Side-chain replacements in a nanobody designed against an Enterococcaceae transcriptional regulator

The target is a transcriptional regulator from Enterococcaceae, or possibly one domain of it, with the sequence: MLSPEVKKIFEKYNGTLPTKIAVQHGINRETLRKAALRNDIEKVGRGIYLLHDAIEDDLFSTQAIYSRGIYSHETALMLYNYGTFSPFKHHMTFPQGYNSKVFKESKIKPTFVSKKYYDLGVTQVDTWFGNPVNVYDRERTVLDMLVSPTALAFTLEEMWRDYLDDDEKDLDMLKKYARLLNREYALEGIDVIGIK

The starting nanobody, numbered sequentially along its chain, is: QVQLVESGGGLVQAGGSLRLSCAASGRTDITKGMGWFRQAPGKEREFVAAITFALSDTYYADSVKGRFTISRDNAKNTVYLQMNSLKPEDTAVYYCAALRIVVDLSDPSEYDYWGQGTQVTVSS

In silico complex, binder last:
């Protein structure tokens, strides 16, 4: 039976508790391991625990493992409810210098960028389960998608339509990011679907 | 839309320590990082330290590395500068600044909001 203190921390994170985050709240790693052995909680991956009856917040737990990964591209589109595409892998962006072999056979689709651009547009949004994750903002996401070699034309069309309809859009910021990233050509390239 | 208020400045002897605070209010949701700058009389404003909010990356001027530590309160909207092993050349008005876009944290022109400053004086 979980102590009230431990149960309160699980509930703070809506039933998904990475070990790294538990330690930040003062919970001993052995406490979680023993609780899982007693079947008070479920271990659902290395360093990830779940309350029984909870659904794992996969984006939250994944980013706790890959803490330098920023959700980007199609995964960011999904977080903003742009379009209908549901990516099979979590698309995350990392700074240059990561060993790309760590992502082989993982659920991560990695992109690597220079440190100069890595922090540009980073923000937090809540997952559907209510936990905060790091993601590129709407404007950085649009520009990343426009230059993506694997993005489908239909996905780009839906993205642009939903972006233009979004009250939270910032077209001046989009243009500023395009200059900073040297991607102004990509904005000209979407003239077929219109820029207002 | 963002207001920044520094506190914690004062007079301290060389080798001593001081902790500066910067409280942010208003539309703090649009800020993505904060930094500290300082200006001695007759000199240009210079970069001291900065922290990004989403990733908690920290940056320091070479002159303060190992002596100063920038941190952010978990309660948010407040950034600290712990200054240890203070030297007379650290004497300056210290300014807190916030930015909306993280590109070059050492460039004062990238910062959108500025506090009024707090005086730090280090005596021999």
């Amino acid at each position: 039976m979980l102590s009230p203190e431990v149960k309160k921390i699980f509930e703070k994170y809506n039933g998904t508790l990475p070990t790294k985050i538990a330690v930040q709240h003062g919970i001993n790693r052995e406490t979680l391991r023993k609780a899982a052995l007693r079947n008070d909680i479920e271990k659902v991956g290395r360093g990830i625990y779940l309350l029984h009856d909870a659904i794992e917040d996969d984006l939250f737990s994944t980013q706790a493992i890959y803490s330098r990964g920023i959700y980007s591209h199609e995964t960011a589109l999904m977080l903003y409810n742009y379009g209908t595409f549901s990516p099979f892998k979590h698309h995350m962006t990392f700074p240059q210098g990561y060993n790309s072999k760590v992502f082989k056979e993982s659920k991560i689709k990695p992109t690597f960028v220079s440190k100069k651009y890595y922090d540009l547009g980073v923000t937090q949004v809540d997952t559907w389960f209510g936990n905060p994750v790091n993601v590129y903002d709407r404007e950085r996401t649009v520009l990343d998608m426009l230059v993506s070699p694997t993005a489908l034309a239909f996905t780009l069309e839906e993205m642009w339509r939903d972006y233009l309809d979004d009250d939270e859009k910032d077209l001046d910021m989009l243009k500023k990011y395009a200059r900073l990233l040297n991607r102004e050509y990509a904005l000209e390239g979407i003239d077929v679907i219109g820029i207002k | 839309q963002v207001q920044l208020v520094e506190s914690g400045g004062g007079l301290v002897q060389a080798g001593g320590s001081l902790r500066l605070s910067c409280a942010a209010s208003g539309r703090t949701d649009i800020t993505k990082g904060m930094g500290w700058f300082r200006q001695a009389p007759g000199k240009e404003r210079e970069f001291v330290a900065a922290i990004t909010f989403a990733l908690s990356d920290t940056y320091y001027a070479d002159s303060v590395k190992g002596r100063f530590t920038i941190s952010r309160d978990n309660a948010k909207n407040t950034v600290y500068l712990q200054m240890n092993s203070l030297k007379p050349e650290d004497t300056a008005v210290y300014y807190c600044a916030a930015l909306r876009i993280v590109v070059d944290l050492s460039d004062p022109s990238e910062y959108d909001y500025w506090g009024q400053g707090t005086q730090v004086t280090v005596s021999s």

All structures and outcomes described here come from computation, and none rests on a measured affinity.

The first mutant carries Y59I, in CDR2, where the tyrosine rests against target K115. The replacement is predicted to be harmless, though no improvement. Isoleucine keeps no lasting contact with the target, which suggests that the K115 contact contributes little. The starting sequence remains the working design.

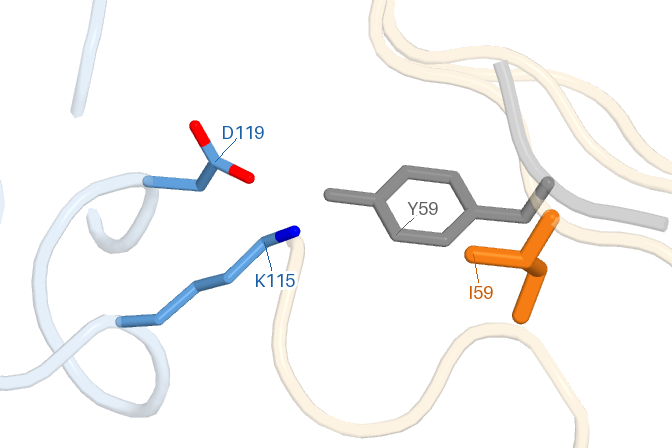
Y59I beside target K115 and D119, with the old side chain gray, the new one orange and target residues blue. In every panel, a dashed line is a polar contact in that particular model; the discussion ignores those that don't recur across predictions.

D57N alters a CDR2 aspartate that forms a salt bridge with target R68 while lying near the like charge of target D119. It is predicted to be harmful, and the nanobody can no longer be placed reliably. Asparagine keeps the shape but drops the charge, so in this loop losing the bridge may cost more than relieving the repulsion gains.

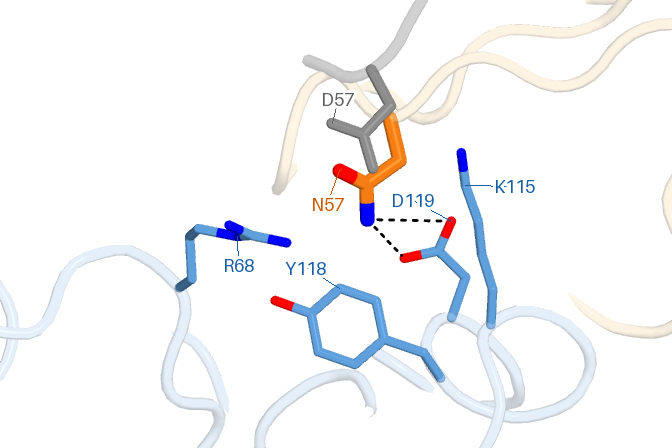
D57N with target R68, K115, Y118 and D119.

D57Y exchanges the same R68 partner for an aromatic residue. The prediction is again a harmful one, with no dependable binding geometry. Tyrosine cannot form the salt bridge, and its ring may be awkward to accommodate.

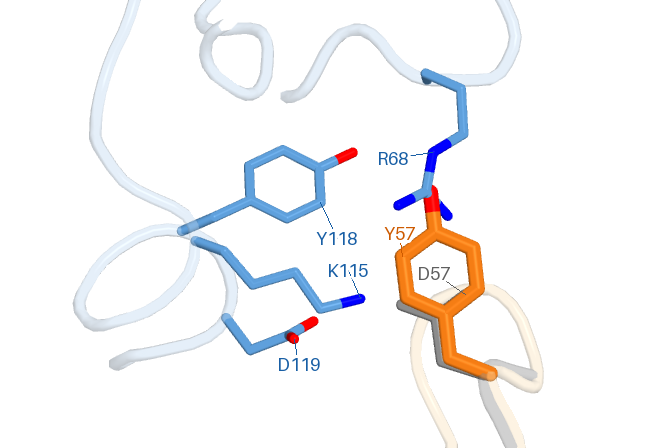
D57Y laid onto the earlier design's pose, with target R68, K115, Y118 and D119.

L55S+D57Y combines that replacement with one at a CDR2 leucine lying against target I70 and Y118. The pair is predicted to be harmful and leaves the complex uncertain. Serine would give up hydrophobic contact, but since D57Y is unfavorable alone, the share of L55S is unknown.

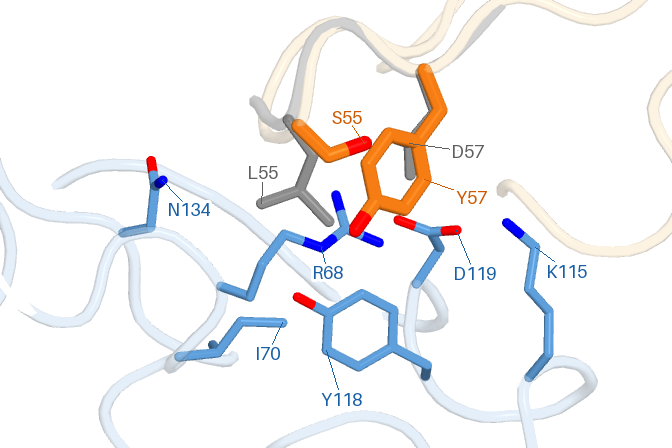
L55S+D57Y laid onto the earlier design's pose, with target R68, I70, K115, Y118, D119 and N134.

Y59Q returns to the tyrosine that touches target K115. This mutant is predicted to be harmless, and the working design stays as it is. Glutamine finds no stable partner, while binder A54 picks up contact with target T123. With both a hydrophobic and a polar substitute tolerated, position 59 appears peripheral.

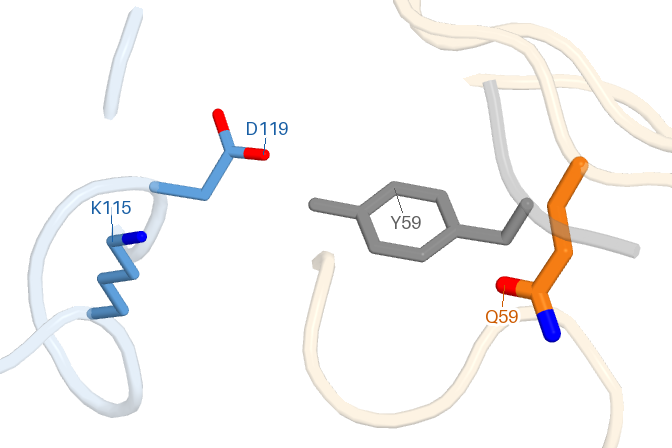
Q59 and the tyrosine it replaces in Y59Q, with target K115 and D119.

L55D puts a carboxylate where leucine meets target I70 and Y118. It is predicted to be harmful, and no convincing complex emerges. Burying a charge against nonpolar side chains is costly, and nearby target D119 could add repulsion.

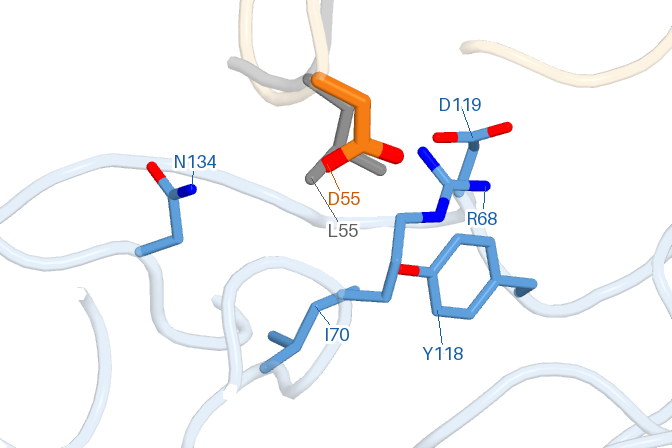
L55D laid onto the earlier design's pose, with target R68, I70, Y118, D119 and N134.

D57W places the largest side chain at the position paired with target R68. This too is predicted to be harmful, leaving the nanobody's orientation unresolved. Like asparagine and tyrosine, tryptophan removes the charge, apparently without offering anything in return.

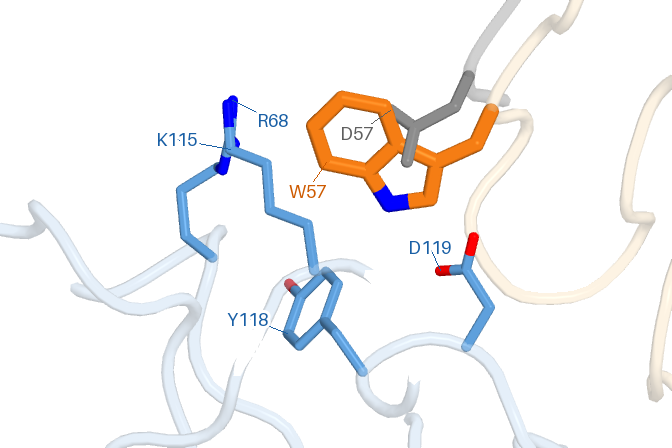
D57W with target R68, K115, Y118 and D119.

A54K lengthens a CDR2 alanine that touches target V122 and hydrogen-bonds through the backbone to target N134. The computed effect is harmful, with no trustworthy placement. A flexible, charged chain may be a poor match for the uncharged strand residues here.

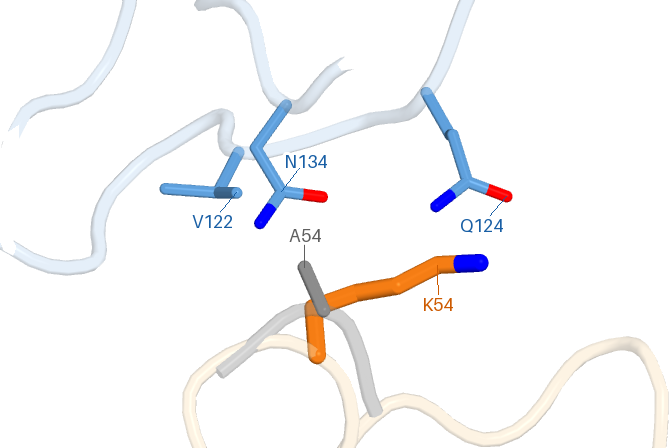
A54K with target V122, Q124 and N134.

K32L changes a CDR1 lysine that only grazes target T123. The replacement is predicted to be harmful, and the modelled complex becomes unreliable. So slight a contact does not explain the result.

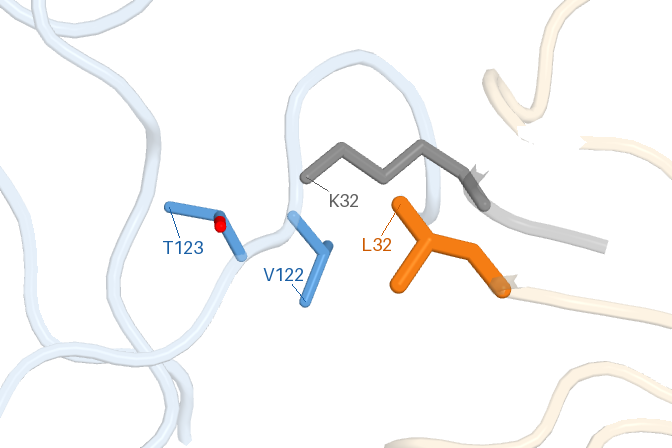
K32L with target V122 and T123.

A54Y gives an aromatic ring to the alanine beside target V122 and N134. It is predicted to be helpful, and this mutant becomes the working design. Y54 lies along target V122, T123 and Q124 and keeps the backbone bond to N134, while binder L55 gains contact with target D119. The broad ring probably covers strand surface that alanine leaves open.

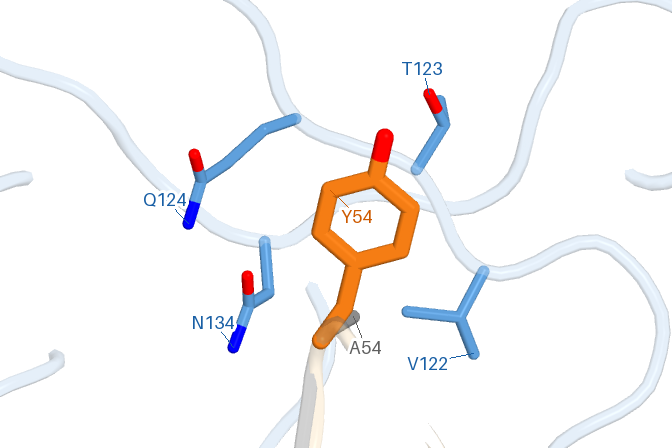
A54Y with target V122, T123, Q124 and N134.

I101V shortens a CDR3 isoleucine that now contacts M173, K176 and Y177 on a target helix. This replacement is also predicted to be helpful and is carried forward. Valine holds M173 and Y177 but not K176, and binder K32 forms a salt bridge with target D137. Removing one carbon may let the nanobody settle into a position that brings these charges together.

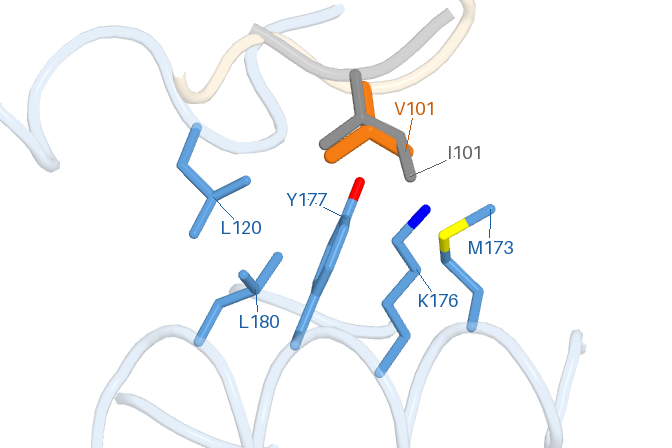
I101V with target L120, M173, K176, Y177 and L180.

Y54H substitutes a smaller ring for the tyrosine that spans target V122 to Q124 and bonds to N134. It is predicted to be very harmful. Histidine still touches V122 and T123, but the Q124 contact, the N134 bond and the bridge from binder K32 to target D137 all disappear. Aromatic character alone seems insufficient, and tyrosine's reach may help seat the neighboring loop as well.

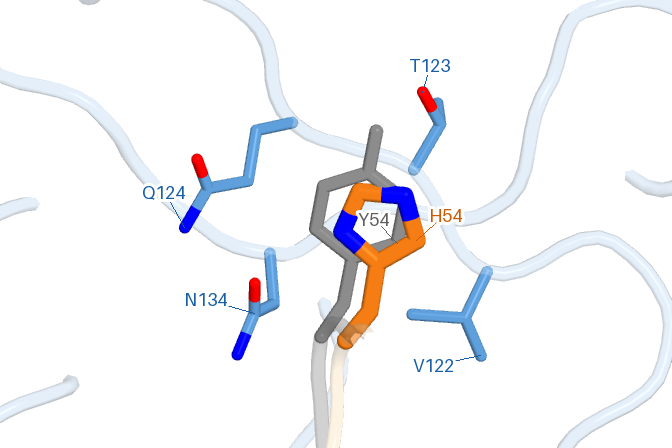
Y54H with target V122, T123, Q124 and N134.

T52H+V102H changes two binder residues that press against target D119, the CDR2 threonine also hydrogen-bonding to it. The prediction for the pair is very harmful, and no credible arrangement is found. Two rings may crowd the space around D119, although neither replacement can be blamed individually.

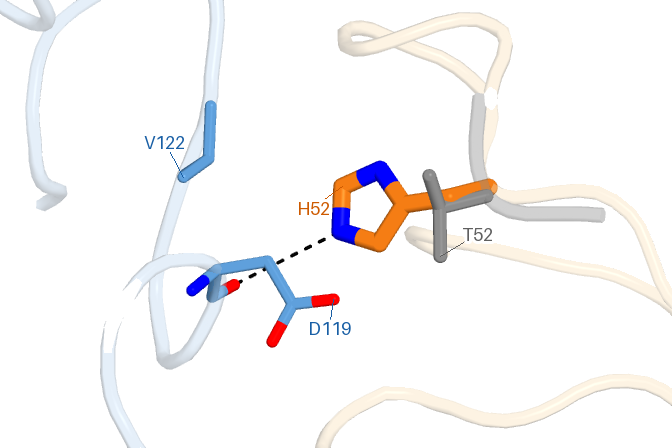
The T52H replacement with target D119 and V122.

V103L enlarges a CDR3 valine that touches target L180 in the working design. Predicted to be helpful, it is retained. Leucine keeps L180 and extends to target K116 and Y117, and binder K32 gains a hydrogen bond to target Y177. The longer nonpolar side chain probably spans the gap between two helical segments better than valine does.

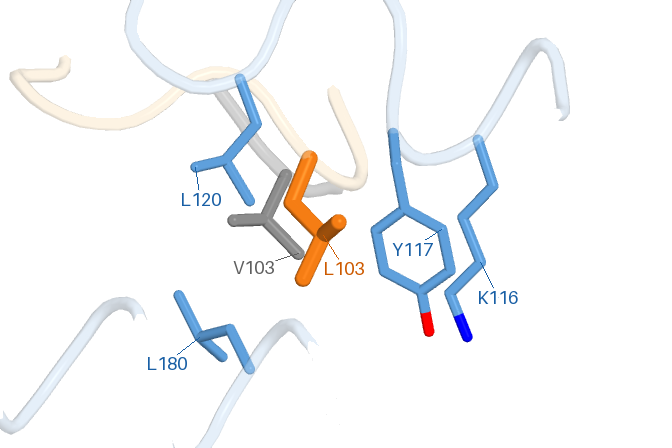
V103L with target K116, Y117, L120 and L180.

T52Y+Y54M replaces both the threonine bonded to target D119 and the tyrosine lying along target V122 to Q124. Together they are predicted to be very harmful, and the binding mode is left undefined. Crowding at 52 and loss of the flat ring at 54 are both plausible causes, which this mutant cannot separate.

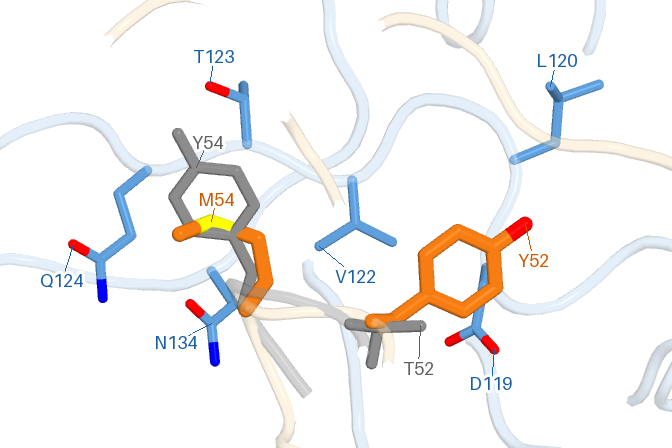
T52Y+Y54M with target D119, L120, V122, T123, Q124 and N134.

Y54S trades the ring on that strand for a small hydroxyl side chain. The change is predicted to be very harmful. Serine touches target V122 and hydrogen-bonds to its backbone, but loses T123, Q124 and N134, and binder K32 parts from both target D137 and Y177. As with histidine, reduced coverage of the strand coincides with losses in CDR1, suggesting that the two sites depend on each other.

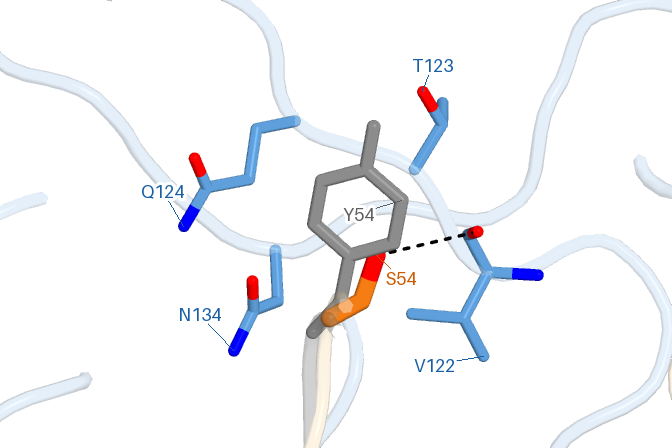
Y54S with target V122, T123, Q124 and N134.

S56G+D57T changes a CDR2 serine with no persistent target contact, along with the aspartate that pairs with target R68 and sits near D119. The pair is predicted to be helpful and enters the working design. G56 makes no lasting contact either, and T57 merely brushes D119, so the R68 bridge is evidently dispensable in this setting. Relief of repulsion and glycine's backbone freedom may both contribute. However, neither replacement is tried alone, and the earlier mutants at 57 have a different background, so the credit cannot be divided.

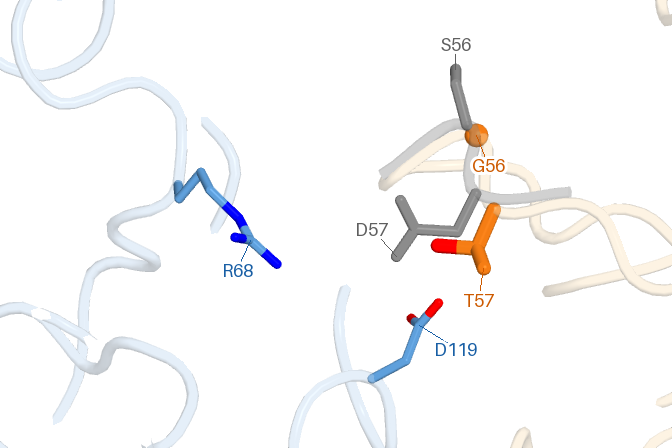
S56G+D57T with target R68 and D119.

The best design overall therefore carries A54Y+S56G+D57T+I101V+V103L. It is predicted to be far better than the start, with a confidently modelled interface, and its sequence is: QVQLVESGGGLVQAGGSLRLSCAASGRTDITKGMGWFRQAPGKEREFVAAITFYLGTTYYADSVKGRFTISRDNAKNTVYLQMNSLKPEDTAVYYCAALRVVLDLSDPSEYDYWGQGTQVTVSS

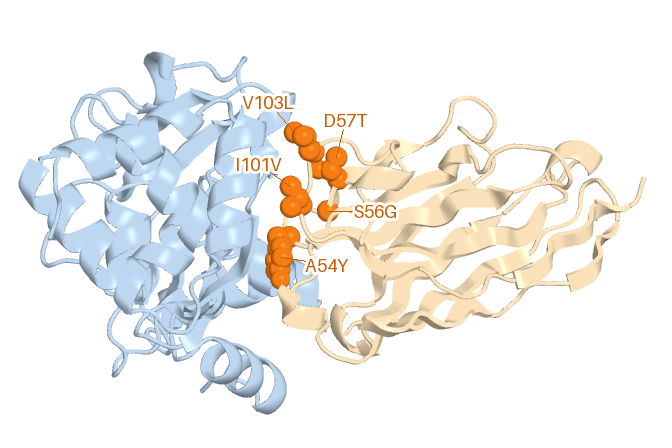
The final complex, with the target pale blue, the binder pale orange and side chains that differ from the start as orange spheres.

Taken together, the predictions favor a nanobody that covers the target's V122 to Q124 strand and fits nonpolar side chains against the adjacent helices. Binder position 54 is best served by tyrosine, with its backbone bond to target N134, and position 55 by leucine against target I70, Y118, D119 and V122. In CDR3, they favor a compact valine at 101, which in the final model meets target L120, M173, K176 and Y177, and a longer leucine at 103 reaching target K116, Y117 and L180.

The favored polar contacts are binder K32 with target D137 and Y177, and binder T52 with target D119, against which binder V102 also rests. Binder R100 adds a salt bridge to target D170 and touches M173, though it is never varied. Position 59 appears permissive, and threonine at 57 is favored in company with glycine at 56. The predictions argue against lysine, histidine or serine at 54, aspartate at 55, leucine at 32, and asparagine or large aromatics as lone replacements at 57. They also disfavor rings at 52, although that evidence comes only from double mutants.